Researcher: The target is a 2Fe-2S iron-sulfur cluster-binding protein from Photobacterium phosphoreum: MWQLKIRAVSAFTVIASQAGSEVEFSVRAKQSLLDAIRAQGLRLDSACEIGTCGRCKVTYSGDVDHRDSVLSARERQTYMTPCVSRAKSGVLKLELA

The starting antibody Fv, numbered sequentially along each chain, is: VH: QVQLQESGPGLVAPSQSLSITCTVSGFSLSRYNVNWVRQPPGKGLEWLGMIWLLGSAAYNSALKSRLSISKDNSKSQVFLKMNSLHTDDTARYYCARNEDGGAAYWGQGTTLTVSS VL: DIVLTQSPASLSASVGETVTITCRASGNIDNLLAWYQQKQGKSPQLLVYYTDELEDGVPSRFSGSGSGTQYSLKINSLQPEDFGSYYCQHLFIGILTFGGGTKLEIK

Predicted complex (target, then binder):
């Protein structure tokens, strides 16, 4: 039997740093974090964009709803996947390479 | 019903300071970044800076030493302050809400003339 | 810092003609380029974002294209209401850059 999981999806705020610069932006409820990052002129590699390859992983701090299928529990202590994962609430901080 | 409206002093003497207020409605300043852009008469658009969701600001590097951008979310107001005015600062000043990829909503602008 | 160079600086064309305005970036901007129209005495209006995405309500005779460092705005079948100035714009890490503008005059 197919089981549908319904999760609350809400907007959240991000502080992202790259190359010595820092930006702040909102991620809309129906917008992926990856798309919002790129909309700021930040650079982030990706390949699958469905959470299975890990190319988009970034260093983070904050409370994350991890929705990928590729990172180990240990990796999720340090990394999150902007292509599919989101903050649960509050401000998410990212450090991009 | 997103609206932005600039208000400022109109005429200011050289070496004085400018204060312009952008009053917004139809959206929250806690969810959108706001740009300041100016346009000297007969010339192109020049980005001045941006106030971000959490209150940090970024500035045009050529003007950074003279600019201060702040906001009051509860009043729905963004503030532009510029010190040490020159006649070259004569321009129409706009605020604009930043969107993904561009600025879709602009105020009508307010004209500043710097003249002795 | 990225510098955007628009060409031509001014352009005259007749109603019904097709015109192309170009924007060259001093480095790769990964398609993060917008186009604005500004009619005399009015605020700028967003036409195109992400190189080729039309803003809601913009007529389909406008189209954007490009990649890397070379970008274009094309206006097919020019209409009298299309005269004014056009600006390209890039966003990079919290910094906006505008091109110098192109003034389009309708004959």
């Amino acid at each position: 039997m197919w089981q549908l999981k319904i999760r609350a999806v809400s907007a959240f705020t991000v502080i992202a740093s790259q190359a010595g610069s820092e930006v702040e932006f909102s991620v809309r409820a129906k917008q992926s974090l990856l798309d919002a990052i790129r909309a700021q002129g930040l650079r982030l590699d990706s390949a699958c964009e469905i959470g299975t390859c890990g190319r988009c992983k970034v260093t983070y701090s904050g409370d994350v709803d991890h929705r990928d299928s590729v990172l180990s529990a240990r990796e999720r202590q340090t990394y999150m996947t902007p292509c599919v994962s989101r903050a649960k609430s509050g401000v998410l901080k990212l450090e991009l390479a | 019903q997103v609206q932005l409206q600039e208000s400022g002093p109109g005429l200011v003497a050289p070496s004085q300071s400018l204060s312009i207020t952008c009053t917004v409605s139809g959206f929250s300043l806690s969810r959108y970044n706001v740009n300041w852009v100016r346009q000297p008469p007969g010339k192109g658009l020049e980005w001045l800076g941006m106030i971000w969701l959490l209150g940090s600001a970024a500035y045009n590097s050529a003007l950074k030493s003279r600019l201060s951008i702040s906001k009051d979310n509860s009043k729905s107001q963004v503030f532009l302050k510029m010190n040490s005015l020159h006649t070259d600062d004569t321009a129409r000043y706009y605020c604009a809400r930043n969107e993904d990829g561009g600025a879709a909503y602009w105020g009508q602008g307010t004209t500043l003339t710097v003249s002795s | 810092d990225i510098v955007l160079t628009q060409s031509p600086a001014s352009l005259s064309a007749s109603v019904g003609e097709t015109v192309t305005i170009t924007c060259r970036a001093s480095g790769n901007i990964d398609n993060l380029l917008a186009w604005y129209q500004q009619k005399q005495g009015k605020s700028p209006q967003l036409l195109v974002y992400y190189t080729d995405e039309l803003e809601d309500g913009v007529p389909s005779r406008f189209s954007g294209s490009g990649s890397g460092t070379q970008y274009s705005l094309k206006i097919n079948s020019l209409q009298p209401e299309d005269f004014g100035s056009y600006y390209c714009q890039h966003l990079f890490i919290g910094i906006l850059t505008f091109g110098g503008g192109t003034k389009l005059e309708i004959k």

Where does it sit?

Modeller: The heavy chain meets target strand residues Thr13, Ile15 and Glu22 to Ser26, plus Arg28 and Gln31. The light chain covers the helix at Arg38 to Gln40 and the following loop through Arg43. All structures and effects here come from prediction and scoring, not measurement.

Researcher: The first design has asparagine in place of heavy-chain Arg31, which grazes target Ala11 and Ser26, and tyrosine in place of light-chain Ile93, which contacts target Ser21 and Leu42 and bonds to the Gln40 backbone.

Modeller: Computed binding goes down from the starting template. No reliable pose emerges, so the cause is unclear.

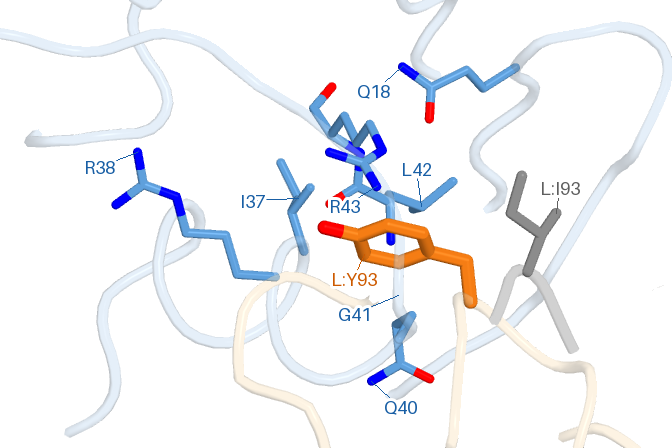
Tyrosine in place of light-chain Ile93, overlaid on the template pose near target Gln40 and Leu42, with the old side chain gray, the new orange and the target blue. These views use one predicted model apiece and draw its polar contacts as dashes; a bond that most other predictions lack is treated as absent in the text.

Researcher: What about glutamate in place of that Ile93, with methionine in place of light-chain Leu91, which rests on target Gln40?

Modeller: It is inferior by the score, with an uncertain pose. Burying a charge near target Leu42 could be costly.

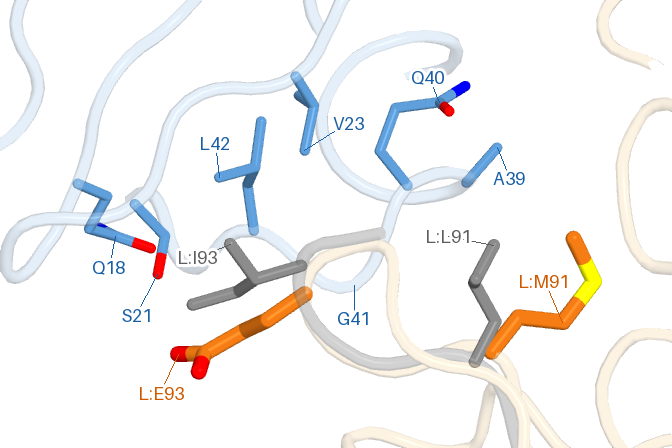
Glutamate and methionine in place of light-chain Ile93 and Leu91, overlaid near target Gln40 and Leu42.

Researcher: Heavy-chain Leu53 lies against target Thr13, Phe25 and Ser26, and light-chain Gly94 brushes target Val23 and Gln40. What if they become glutamine and glutamate, respectively?

Modeller: That design is predicted to bind more weakly and cannot be placed reliably. Lost hydrophobic contact or crowding at the glycine might contribute.

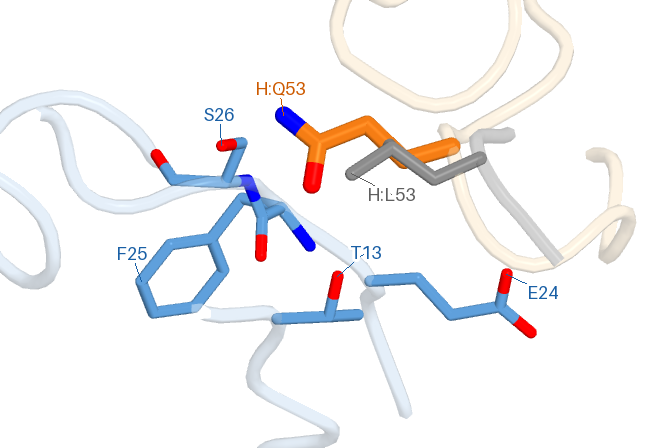
Glutamine in place of heavy-chain Leu53, overlaid near target Thr13, Phe25 and Ser26.

Researcher: And asparagine in place of heavy-chain Gly101, which skims target Ala39, with tyrosine in place of light-chain Asp30, the salt-bridge partner of target Arg43?

Modeller: The pair is predicted to be harmful. Without a dependable pose, contacts offer no explanation.

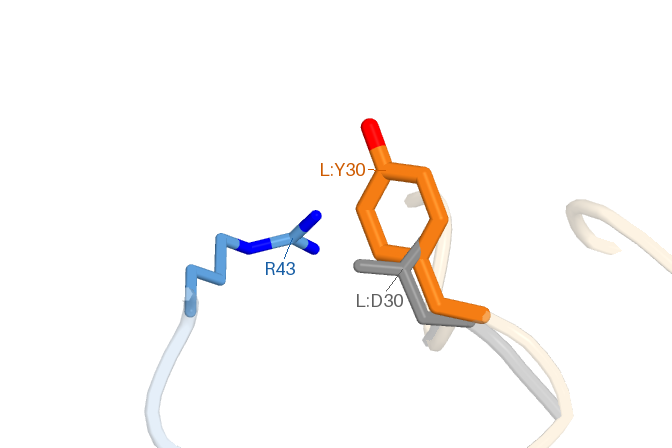
Tyrosine in place of light-chain Asp30, overlaid near target Arg43.

Researcher: Take glutamate in place of heavy-chain Arg31, near target Ser26, and leucine in place of light-chain Ile93, against target Ser21 and Leu42.

Modeller: Computed binding goes up sharply, and this becomes the template. Glu31 only grazes target Ser26. Leu93 meets target Gln18, its backbone bond shifts from Gln40 to Gly41, and light-chain Phe92 gains contact with target Arg43. Leucine branches farther from the backbone, perhaps letting the loop settle differently, but either mutation could contribute.

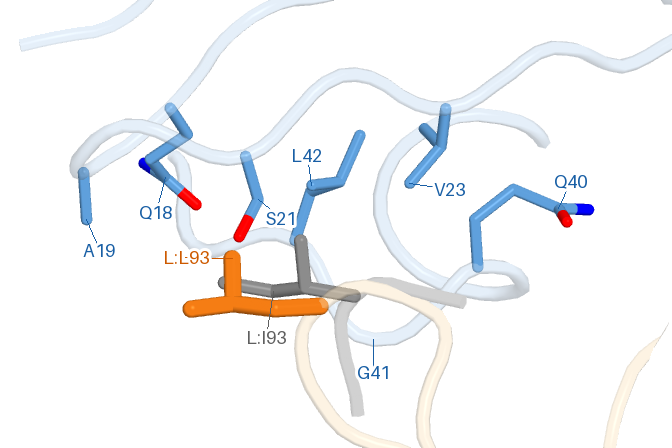
Leucine in place of light-chain Ile93, with target Gln18, Gln40 and Gly41.

Researcher: Suppose isoleucine goes in place of light-chain Leu32, loosely touching target Arg38, Ala39 and Gly41, and tyrosine in place of that Phe92 on Arg43.

Modeller: It is inferior by the score. Ile32 contacts target Gly41 and Tyr92 keeps Arg43, but light-chain Leu93 loses its backbone bond to Gly41, which may explain the drop.

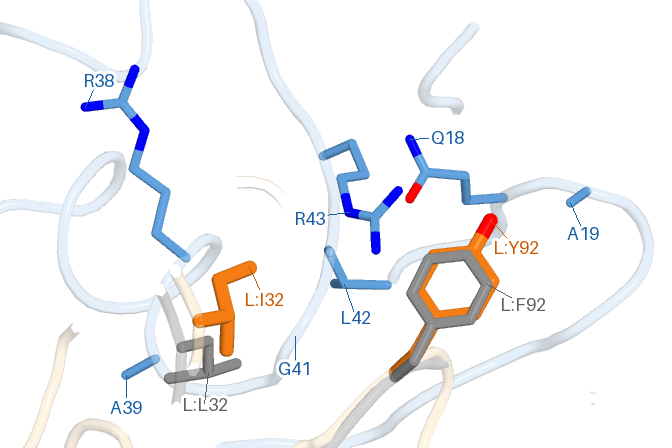
Isoleucine and tyrosine in place of light-chain Leu32 and Phe92, with target Gly41 and Arg43.

Researcher: How about valine alone in place of light-chain Leu91, against target Gln40?

Modeller: It is predicted to bind more tightly and becomes the template. Valine keeps the contact, and light-chain Gly94 gains a backbone hydrogen bond to target Gln40. The shorter side chain probably lets the loop approach.

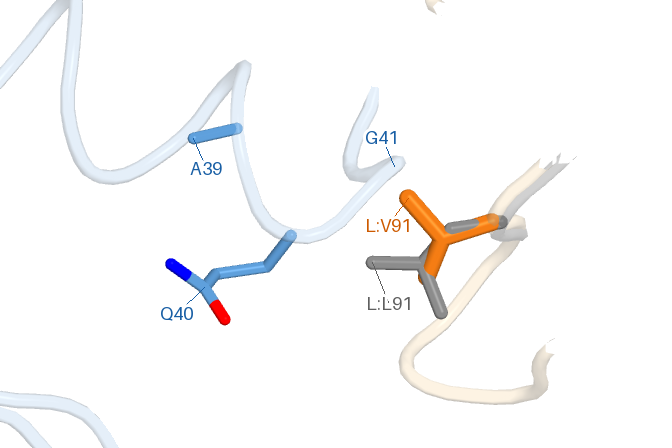
Valine in place of light-chain Leu91, with target Ala39, Gln40 and Gly41.

Researcher: Heavy-chain Asp100 salt-bridges target Arg28, hydrogen-bonds to Gln31 and touches Ala39. What of glutamate there, with leucine in place of light-chain Ile29, which skims target Arg43?

Modeller: Computed binding goes down. Leu29 remains peripheral, while Glu100 retains only the Gln31 bond. The longer side chain may put the same charge in a poorer position.

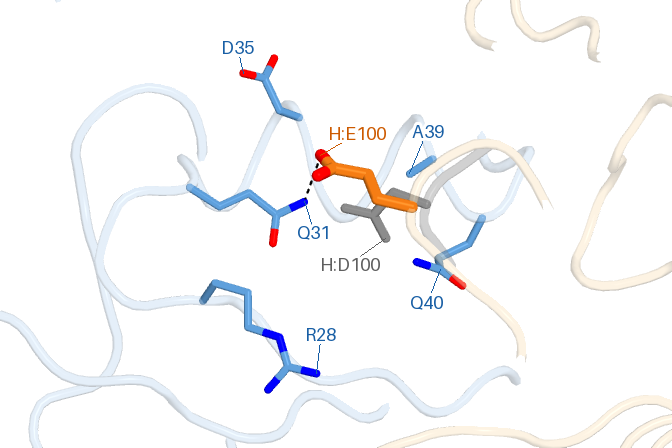
Glutamate in place of heavy-chain Asp100, with target Arg28, Gln31 and Ala39.

Researcher: And alanine in place of light-chain Val91, which sits on target Gln40?

Modeller: That is predicted to be very harmful. Alanine hardly reaches target Gln40 and Gly41. Valine seems large enough to maintain contact yet small enough to admit the loop.

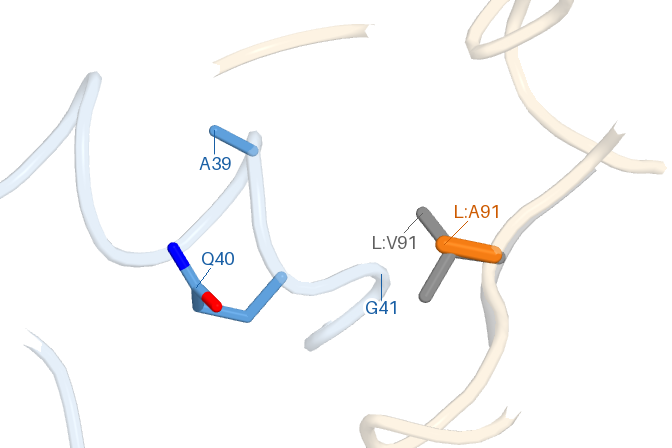
Alanine in place of light-chain Val91, with target Gln40 and Gly41.

Researcher: Consider tyrosines in place of light-chain Asp30, paired with target Arg43, and light-chain Gly94, bonded to the target Gln40 backbone.

Modeller: The design is far inferior by the score, and its placement is uncertain. A ring may not fit where glycine lies so close to the target.

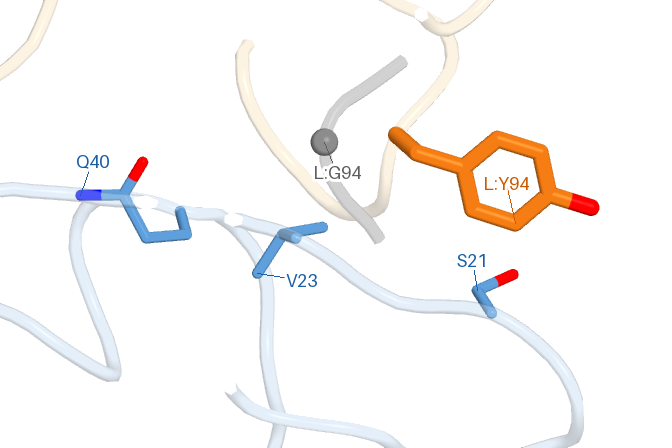
Tyrosine in place of light-chain Gly94, overlaid near target Ser21, Val23 and Gln40.

Researcher: Heavy-chain Leu54 contacts target Thr13, Ile15 and Glu24, with a backbone hydrogen bond to Glu24. What does valine do there?

Modeller: It is predicted to bind much more weakly. The Glu24 interactions survive, but Thr13 and Ile15 are lost. This hydrophobic patch apparently needs leucine's reach.

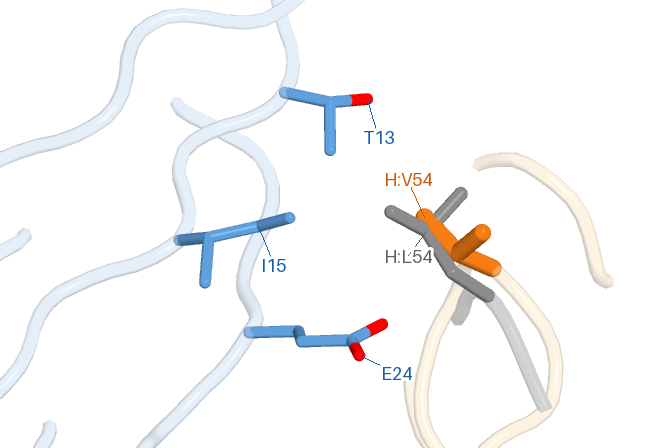
Valine in place of heavy-chain Leu54, with target Thr13, Ile15 and Glu24.

Researcher: Next is methionine in place of heavy-chain Leu53, on target Phe25 and Ser26, with threonine in place of light-chain Leu32, now against target Ala39.

Modeller: Computed binding goes down steeply. Met53 adds target Thr13 and Glu24, and light-chain Asp30 leans against target Arg43, but Thr32 loses Ala39 and only brushes Arg38 and Gly41. Losing hydrophobic cover on the helix may outweigh the gains, though methionine could also cost something.

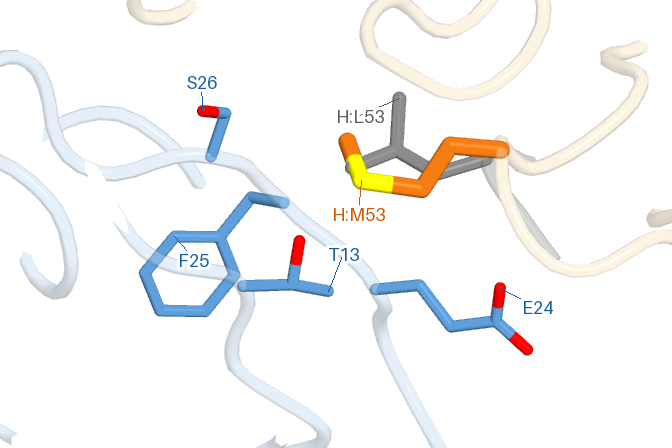
Methionine in place of heavy-chain Leu53, with target Thr13, Glu24, Phe25 and Ser26.

Researcher: What about tyrosine in place of heavy-chain Asp100 and serine in place of light-chain Asp30, which pair with target Arg28 and Arg43, respectively?

Modeller: Together they are predicted to be harmful. Both salt bridges and the bond to target Gln31 disappear, leaving glancing contacts. Neutral side chains presumably complement these arginines less well, though the separate costs are unknown.

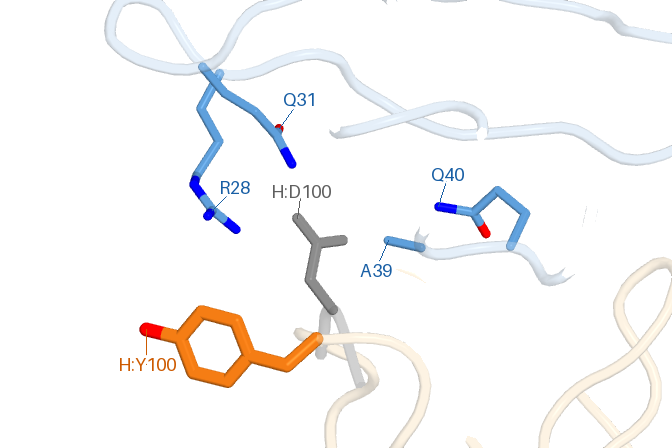
Tyrosine in place of heavy-chain Asp100, with target Arg28, Gln31 and Ala39.

Researcher: And serines in place of that Asp100 and of heavy-chain Asn33, which hydrogen-bonds to the target Glu24 backbone?

Modeller: The design is predicted to bind far more weakly. Ser100 keeps target Gln31 but loses Arg28 and Ala39, and Ser33 loses its bond. Serine is probably too short at one or both positions.

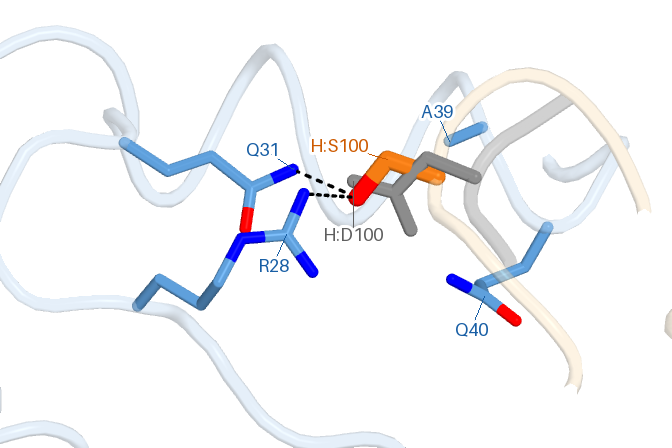
Serine in place of heavy-chain Asp100, with target Arg28, Gln31 and Ala39.

Researcher: Heavy-chain Trp52 lies along target Val23 and Glu24. How does phenylalanine fare in its place?

Modeller: It is superior by the score and becomes the template. It touches the same residues, so contacts don't explain the gain. The smaller ring may fit the strand more easily.

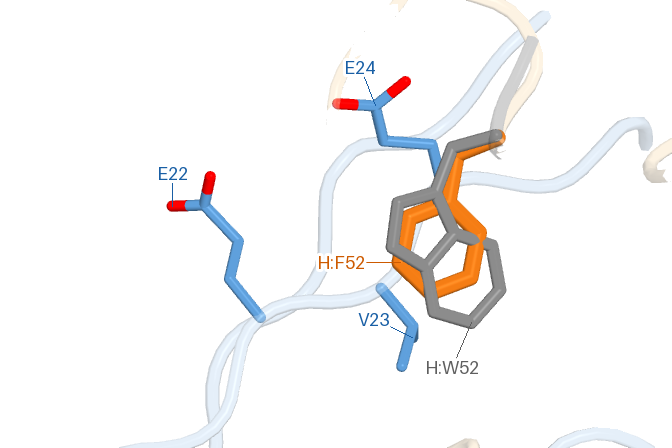
Phenylalanine in place of heavy-chain Trp52, with target Glu22, Val23 and Glu24.

Researcher: What about tyrosine alone in place of light-chain Asp30, still salt-bridged to target Arg43?

Modeller: It is predicted to be harmless, without a gain, so aspartate stays. The ring lies against Arg43, perhaps offsetting the lost salt bridge and light-chain Asn28's lost backbone bond to that arginine. The earlier Tyr30 designs may have suffered from their partner mutations, although the templates differed.

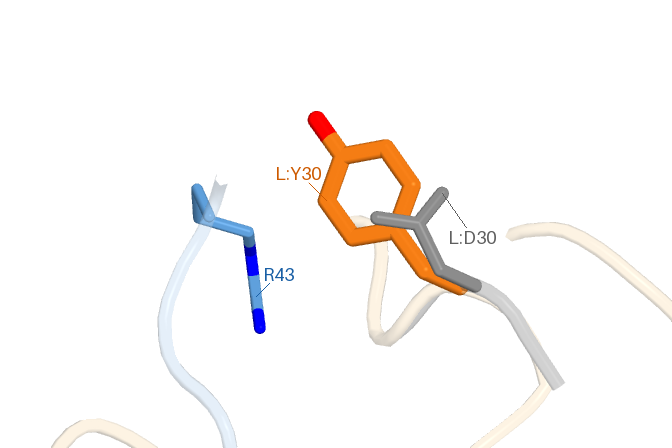
Tyrosine in place of light-chain Asp30, with target Arg43.

Researcher: Light-chain Leu93 contacts target Gln18 and Ser21 and bonds to the Gly41 backbone. What happens with isoleucine back in its place?

Modeller: Computed binding goes down greatly, and no trustworthy pose remains. Branching next to the backbone may not suit the loop's present arrangement. This suggests leucine contributed to the earlier gain alongside heavy-chain Glu31.

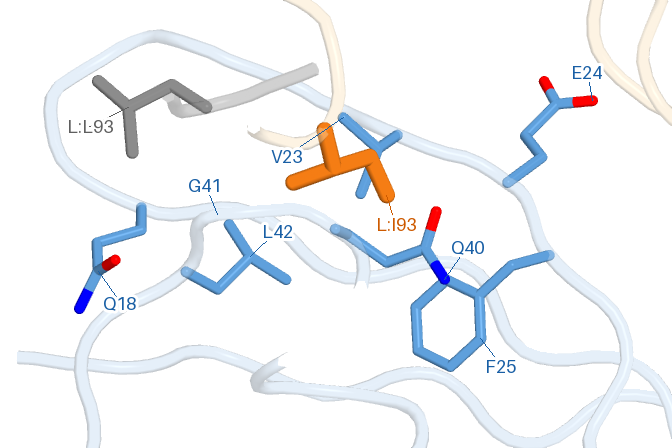
Isoleucine in place of light-chain Leu93, overlaid near target Gln18, Gln40 and Gly41.

Researcher: And tyrosine alone in place of light-chain Phe92, against target Arg43?

Modeller: Computed binding is about level, so phenylalanine stays. Either ring contacts Arg43, and the hydroxyl seems to add little. That points to light-chain Ile32 in the earlier pairing, albeit on another template.

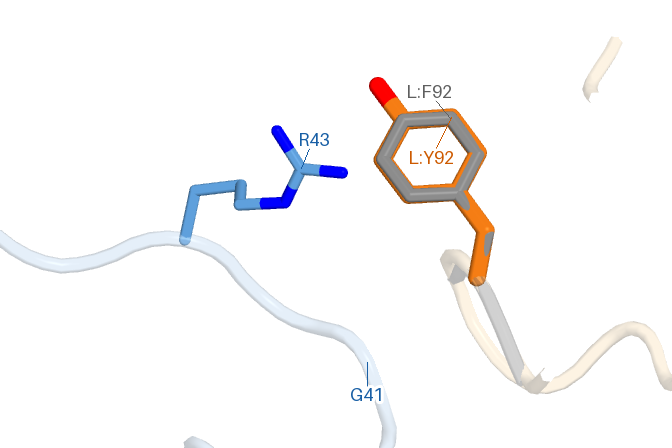
Tyrosine in place of light-chain Phe92, with target Gly41 and Arg43.

Researcher: Which design is best overall?

Modeller: The one carrying heavy-chain Glu31 and Phe52 with light-chain Val91 and Leu93. It has a confidently modelled interface and is predicted to bind far more tightly than the start: VH: QVQLQESGPGLVAPSQSLSITCTVSGFSLSEYNVNWVRQPPGKGLEWLGMIFLLGSAAYNSALKSRLSISKDNSKSQVFLKMNSLHTDDTARYYCARNEDGGAAYWGQGTTLTVSS VL: DIVLTQSPASLSASVGETVTITCRASGNIDNLLAWYQQKQGKSPQLLVYYTDELEDGVPSRFSGSGSGTQYSLKINSLQPEDFGSYYCQHVFLGILTFGGGTKLEIK

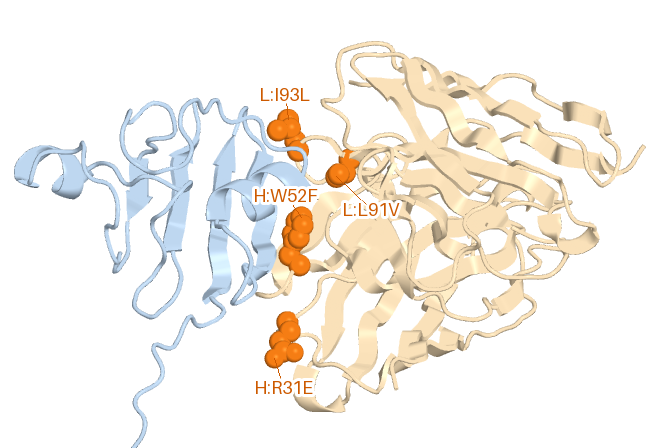
The final complex, with the target pale blue, the binder pale orange and the changed side chains as orange spheres.

Researcher: What does this target want from a binder?

Modeller: Along the target's strands, the predictions favor heavy-chain Phe52 on Val23 and Glu24, Leu53 on Phe25, and Leu54 reaching Thr13 and Ile15, with Asn33 and Ser56 hydrogen-bonding to Glu24. Heavy-chain Asp100 is preferred beside target Gln31 and Ala39, although its Arg28 salt bridge is absent from the final model.

At target Gln40 and Gly41, they favor a closely fitted light-chain loop: Val91 in contact, and Leu93 and Gly94 making backbone bonds. Light-chain Leu32 covers target Ala39, while target Arg43 accepts aspartate or tyrosine at light-chain 30 and either phenylalanine or tyrosine at 92.

They most clearly disfavor shortening heavy-chain Leu54 or light-chain Val91, and isoleucine at light-chain 93. Replacing heavy-chain Asp100 or light-chain Leu32 or Gly94 also looks unfavorable, though that evidence comes only from paired mutations.